The site on this DUF1851 domain-containing protein posed a mixed chemical problem: aliphatic and aromatic side chains lay among charged ones, spread over strands, loops and a helix. A nanobody binding there would have to cover the nonpolar surface while accommodating the polar groups beside it. Every structure and effect described here was a prediction, and none rested on a binding experiment.

Target sequence: MAWNGATVDTTAWIEHRRGLDGELLGWMRPEGDAFVVIDLLGRERTEALDWLAAEEFLEELGIGYLADKYELKLETGQWQPVRIIEVSTAVISLKQEDCGDMTAPSVYYRASFPMDERELRPAA

Starting nanobody: EVQLVESGGGLVQAGESLRLSCAASGSISDALLIGWYRQPPGKQREGVAAIQGGDKAYYAESVKGRFAISKANAKNTVYLQMNSLRPEDTAVYYCKVDKQANEYWGQGTQVTVSS

Backbone model:
Amino acid sequence: MAWNGATVDTTAWIEHRRGLDGELLGWMRPEGDAFVVIDLLGRERTEALDWLAAEEFLEELGIGYLADKYELKLETGQWQPVRIIEVSTAVISLKQEDCGDMTAPSVYYRASFPMDERELRPAA
Amino acid sequence: EVQLVESGGGLVQAGESLRLSCAASGSISDALLIGWYRQPPGKQREGVAAIQGGDKAYYAESVKGRFAISKANAKNTVYLQMNSLRPEDTAVYYCKVDKQANEYWGQGTQVTVSS
């Protein structure tokens, strides 16, 4: 099945990377004379900020939220615990969470970029 | 792949001017943002000035009115004109070029401003 999830135009998004290790922290999307901060899940995290404020926000935000717990809505309507294993502007790659169940198979999922909380959400 | 080489640094007295150049090995006409950053002795690297592809310029508050960023696409070169230099401007200055999905850094040029 062809994945046709590239609905957002990211060509104007400016990468910001951490100086220490070059890790991608997210993007700044120009909006007039200012920038909206976009995280690695494609979420708009701020109103438009001045250039340096946007960079500083990404530095403070970091990428730790990628290691948080998430839930994916299955076709059954059930919310499945998942972990994020890879992100790109094309797709968010997920693995079924097997907390405490050592017999669970390795099951993988794909979710839309940008993240849509009706499909993929932070776990409570 | 783009390689960046900064030049124009040196030792100057307070109140003097310097012009830094950042020569790119490839085209910068498609760059999304080109910036100058500096790392003062013992401090974190900080942003100084940036120029967007449509020639819109941005400046740190500490340098507004004293520094001017510009680019010459035909020469694949970006410039930082630094006027009214102060001892606080002493730092290694780096250029950065942001293209879609890539950023490139130069190796830096030392600027030292004596009182």

Residues were numbered sequentially along each chain, not by an antibody scheme. In the starting model, the binder's CDR1 lay against target Ala12 and Ile14, its CDR2 against Asp33, Phe35 and Trp51, and its CDR3 against Thr11, Ile14 and Arg17. Framework Tyr37 touched target Trp51 and hydrogen-bonded to Glu55. Each design was built from and compared with the best so far, called the reference.

## Design 1: position 32

Mutating binder Leu32 to Met in CDR1 was expected to reduce affinity sharply. The leucine had rested against target Ala12 and Ile14, whereas the mutant could not be placed reliably on the target. Methionine is also hydrophobic but is longer and more flexible, so the branched shape of leucine may have mattered.

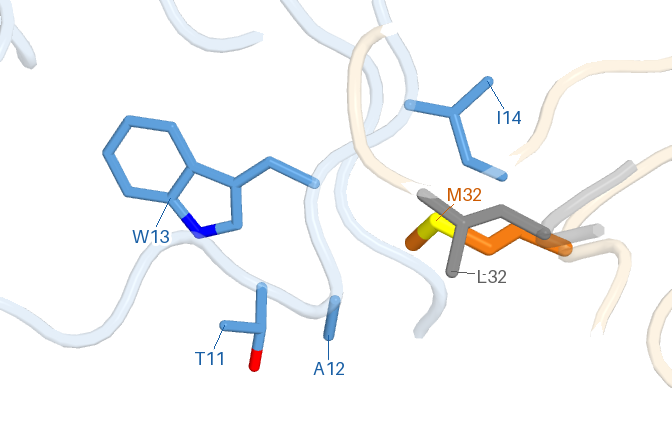
Binder Leu32 to Met near target Ala12 and Ile14, with the old side chain in gray, the new one in orange and target residues in blue. Throughout, dashed lines are the polar contacts of just the one model drawn; the text goes by what most predictions agree on, which may be fewer bonds.

## Design 2: positions 32 and 33

A large reduction in affinity was expected when binder Leu32 to Ala was combined with Leu33 to Met. Both CDR1 leucines had touched target Ile14, and no dependable complex was modelled without them. Shortening one and unbranching the other plausibly disturbed this nonpolar patch, but their effects could not be separated.

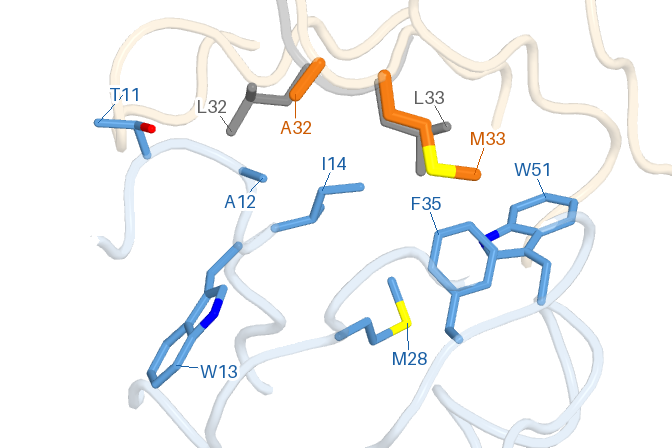
Binder Leu32 to Ala and Leu33 to Met, with target residues including Ala12, Ile14 and Met28.

## Design 3: positions 32 and 58

Binder Leu32 to Gln, together with Tyr58 to Pro in CDR2, was expected to reduce affinity greatly. The binding mode became uncertain. Glutamine introduced a polar amide where leucine had met target Ala12 and Ile14, while proline removed the ring that had lain against Phe35 and Trp51 and restricted the backbone. Either could have been responsible.

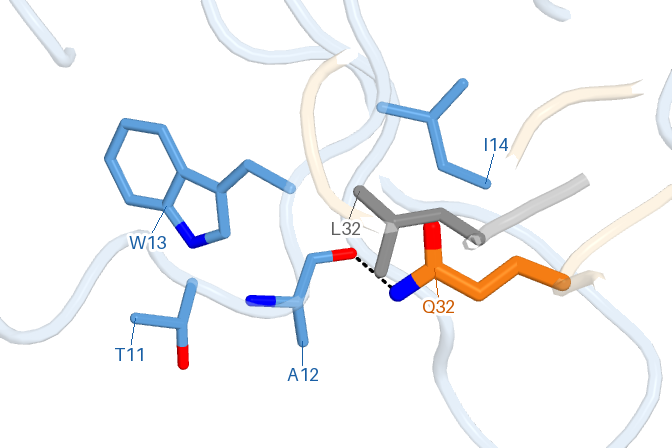
Binder Leu32 to Gln beside target Ala12, Trp13 and Ile14.

## Design 4: positions 56 and 58

With binder Lys56 to Asp and Tyr58 to Arg, both in CDR2, expected affinity was greatly reduced. Lys56 had formed a salt bridge with target Asp33, which an aspartate would tend to repel, and the aromatic ring beside Phe35 and Trp51 was also gone. These explanations remained tentative because the model settled on no clear orientation.

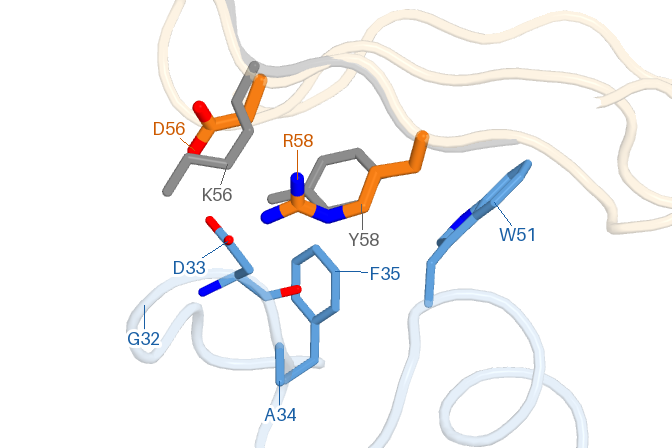
Binder Lys56 to Asp and Tyr58 to Arg, laid onto the reference pose near target Asp33, Phe35 and Trp51.

## Design 5: position 50

The CDR2 mutation of binder Ala50 to Ile was expected to reduce affinity substantially. The alanine methyl group had sat against target Trp51, and no trustworthy placement emerged for the mutant. There was probably too little room beside the indole for a larger, branched side chain.

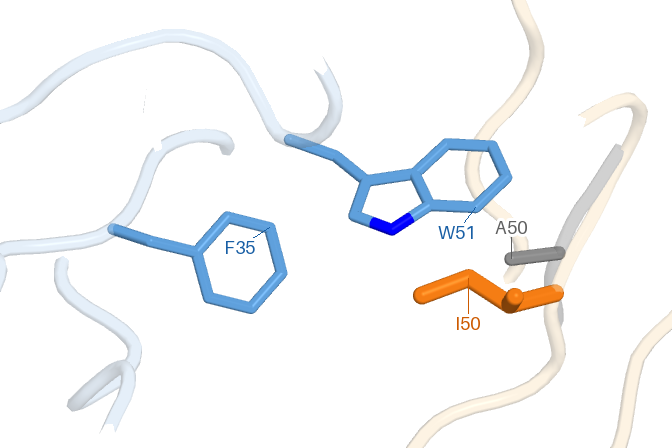
Binder Ala50 to Ile next to target Phe35 and Trp51.

## Design 6: position 98

Changing binder Asp98 to Asn in CDR3 was expected to enhance affinity. Asparagine kept the contact with target Ile14 and added a hydrogen bond to the backbone of Glu15. Its amide can donate hydrogen bonds, unlike a carboxylate, and removing a negative charge near a glutamate may also have helped. Elsewhere, binder Tyr58 gained a hydrogen bond to the target Asp33 backbone, while binder Gln100 left Thr11. This design became the reference.

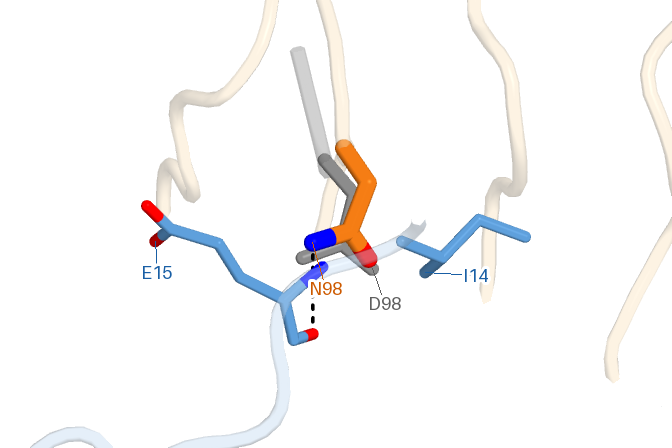
Binder Asp98 to Asn alongside target Ile14 and Glu15.

## Design 7: position 98

Lengthening binder Asn98 to Gln was expected to reduce affinity. Glutamine only grazed target Ile14 and Glu15 and lacked the backbone hydrogen bond, suggesting that the extra methylene carried the amide out of position. The Tyr58 hydrogen bond also disappeared, as did a salt bridge that the reference made between binder Lys96 and target Glu55.

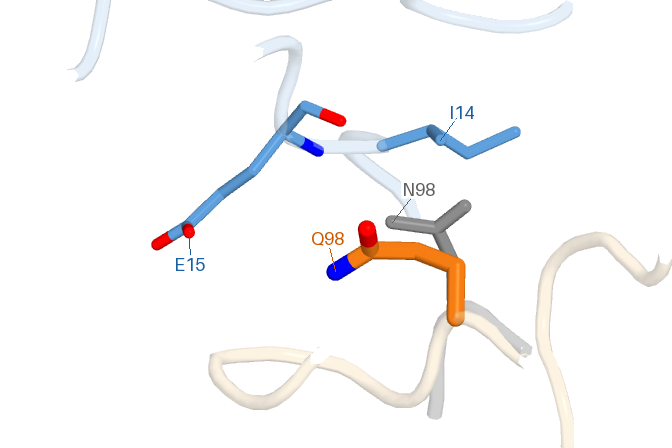
Binder Asn98 to Gln alongside target Ile14 and Glu15.

## Design 8: position 58

Reduced affinity was expected for binder Tyr58 to Arg, this time made alone. Arginine retained the hydrogen bond to the target Asp33 backbone, still touched Asp33 and Trp51, and added a salt bridge with Asp33, but it lost contact with Phe35. The ion pair apparently did not compensate for removing a ring from between aromatic neighbours.

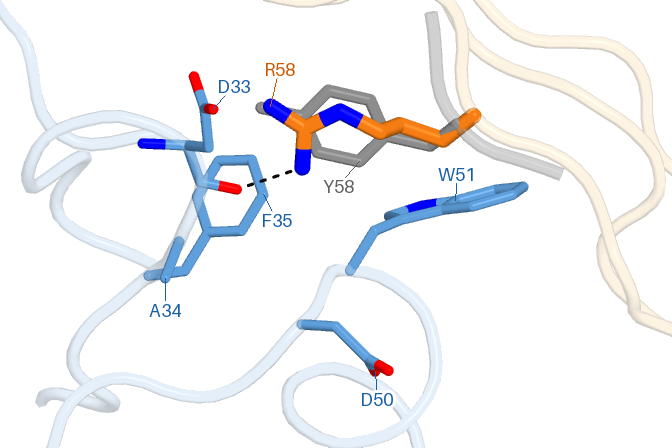
Binder Tyr58 to Arg among target Asp33, Phe35 and Trp51.

## Design 9: position 103

Binder Glu103 to Trp, in CDR3, was expected to reduce affinity. Tryptophan lay against target Arg17 as glutamate had, and binder Gln100 returned to Thr11, but the Lys96 salt bridge with target Glu55 was lost. The bulky indole may have shifted the loop without adding any polar interaction of its own.

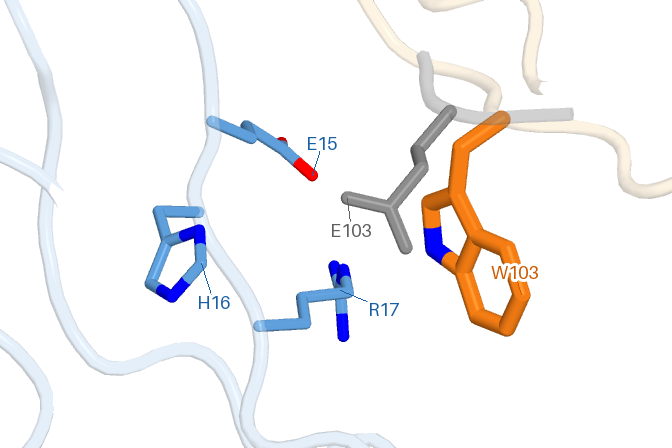
Binder Glu103 to Trp near target Glu15, His16 and Arg17.

## Design 10: position 33

For binder Leu33 to Ile in CDR1, the expected reduction in affinity was large. Leucine had contacted target Ile14, yet its isomer yielded no credible complex. Since the two have equal size and similar hydrophobicity, moving the branch closer to the backbone presumably spoiled the fit or the loop conformation.

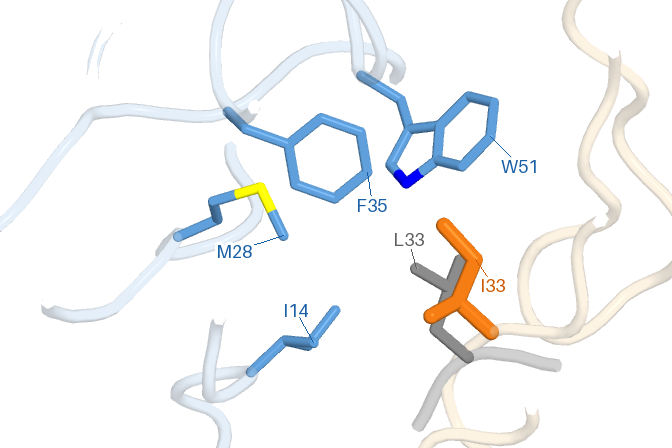
Binder Leu33 to Ile with target Ile14, Met28, Phe35 and Trp51.

## Design 11: positions 58 and 96

Pairing binder Tyr58 to Gly with Lys96 to Ile in CDR3 was expected to reduce affinity severely. Glycine removed the side chain that had met target Asp33, Phe35 and Trp51, and isoleucine could not replace the salt bridge to Glu55. The complex was poorly defined, and neither mutation could be singled out.

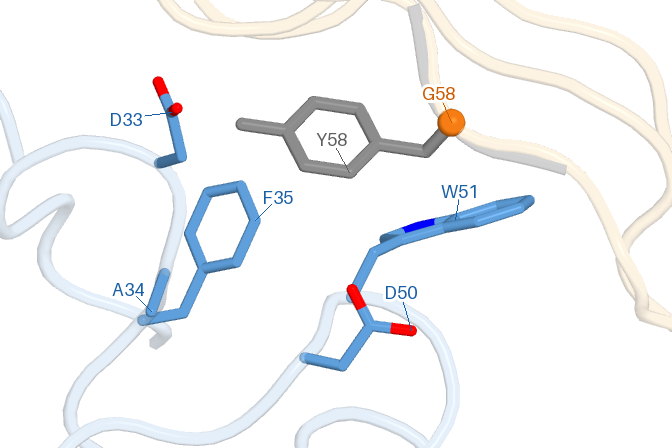
Binder Tyr58 to Gly, laid onto the reference pose near target Asp33, Phe35 and Trp51.

## Design 12: positions 98 and 101

Two CDR3 mutations, binder Asn98 to Glu and Ala101 to Lys, were together expected to reduce affinity by a wide margin. Asn98 had touched target Ile14 and bonded to the Glu15 backbone, while Ala101 had only brushed Glu15. No reliable arrangement was obtained. Glutamate combined extra length with negative charge, both previously less favourable at position 98, although the lysine may have contributed.

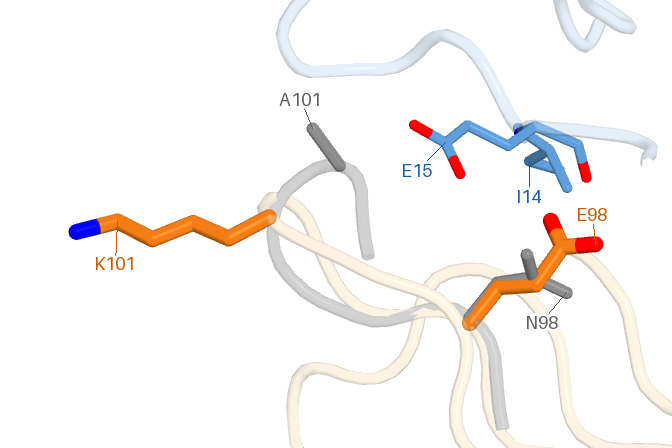
Binder Asn98 to Glu and Ala101 to Lys, laid onto the reference pose near target Ile14 and Glu15.

## Design 13: position 103

Shortening binder Glu103 to Asp was expected to reduce affinity. The contact with target Arg17 gave way to a marginal approach to Arg17 and Glu15, and both the Tyr58 hydrogen bond and the Lys96 salt bridge were lost. The shorter acid seemed to reach Arg17 poorly while holding its charge near the like-charged Glu15.

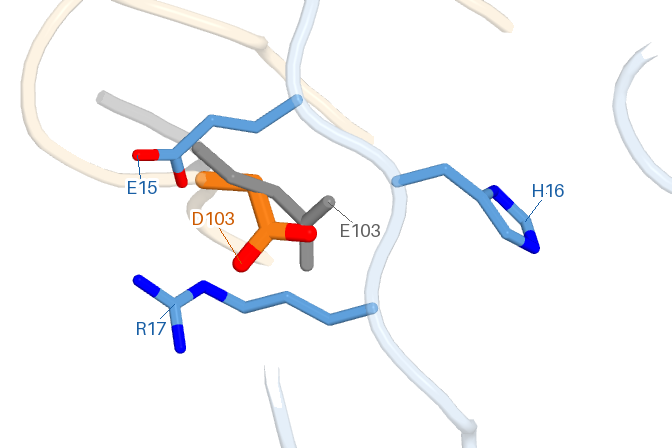
Binder Glu103 to Asp near target Glu15, His16 and Arg17.

## Design 14: position 103

Enhanced affinity was expected from binder Glu103 to Thr. Threonine gave up target Arg17 and settled against Glu15, hydrogen-bonding to it through both backbone and side chain. A small, neutral hydroxyl residue probably complemented this glutamate in a way that the acids and tryptophan could not. The design became the reference, carrying Asn98 and Thr103.

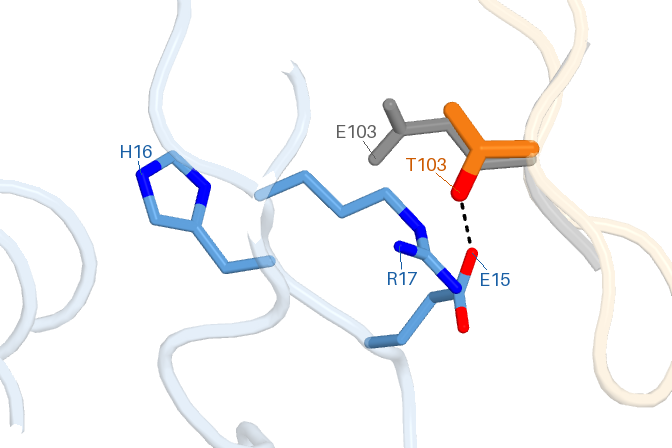
Binder Glu103 to Thr near target Glu15, His16 and Arg17.

## Design 15: positions 58 and 102

Binder Tyr58 to Phe, combined with Asn102 to Ala in CDR3, was expected to enhance affinity. Phenylalanine lost the hydrogen bond to the target Asp33 backbone but kept the contacts with Asp33, Phe35 and Trp51, suggesting that the hydroxyl was dispensable. Position 102 only skimmed target Glu15 before and after. In the binder, framework Arg45 gained a hydrogen bond to the target Gly19 backbone, Gln100 regained target Thr11, and Thr103 lost its backbone hydrogen bond. Neither mutation could be credited alone, and both passed into the new reference.

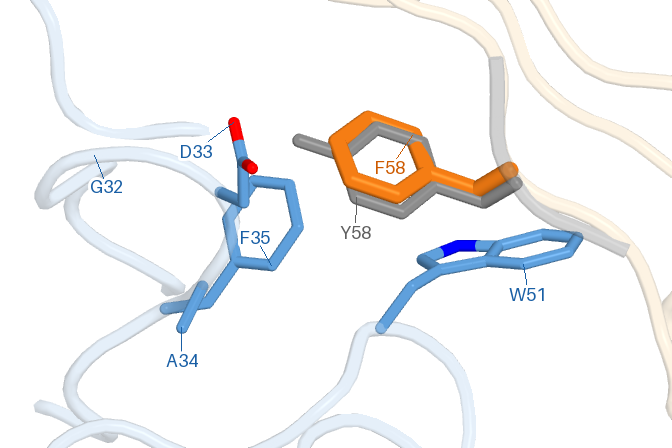
Binder Tyr58 to Phe among target Asp33, Phe35 and Trp51.

## Design 16: position 103

Replacing binder Thr103 with Tyr was expected to reduce affinity. Tyrosine leaned against target Arg17 instead of hydrogen-bonding to Glu15. Also lost were the binder's Arg45 bond to Gly19, Lys56 contact with Asp33 and Lys96 salt bridge with Glu55. A hydroxyl evidently was not enough when carried on a long aromatic side chain.

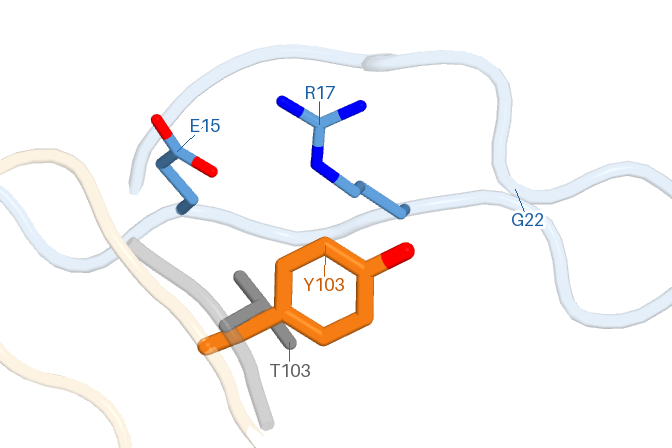
Binder Thr103 to Tyr near target Glu15, Arg17 and Gly22.

## Final design and site preferences

Design 15 was the best overall, carrying Tyr58 to Phe, Asp98 to Asn, Asn102 to Ala and Glu103 to Thr. Its interface was modelled with confidence, and it was expected to enhance affinity greatly over the starting nanobody.

Final nanobody: EVQLVESGGGLVQAGESLRLSCAASGSISDALLIGWYRQPPGKQREGVAAIQGGDKAFYAESVKGRFAISKANAKNTVYLQMNSLRPEDTAVYYCKVNKQAATYWGQGTQVTVSS

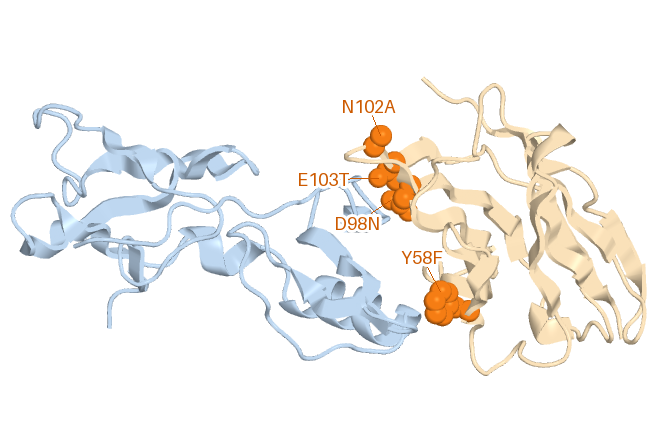
The final complex, with the target in pale blue, the binder in pale orange and side chains that differ from the start as orange spheres.

On the nonpolar surface, the predictions favoured leucines at binder positions 32 and 33 against target Ile14, a small residue at 50 against Trp51, and an aromatic ring at 58 against Phe35 and Trp51. Toward target Glu15 they favoured short, neutral hydrogen-bonding side chains, namely Asn at binder 98 and Thr at 103. Binder Lys56 and Lys96 paired with target Asp33 and Glu55, although neither was mutated alone, and the contacts of framework Tyr37 and Arg45 were retained untested. The predictions disfavoured reshaping the CDR1 leucines, adding bulk at 50, removing the ring at 58, lengthening or charging residue 98, and placing an acid or a large aromatic at 103.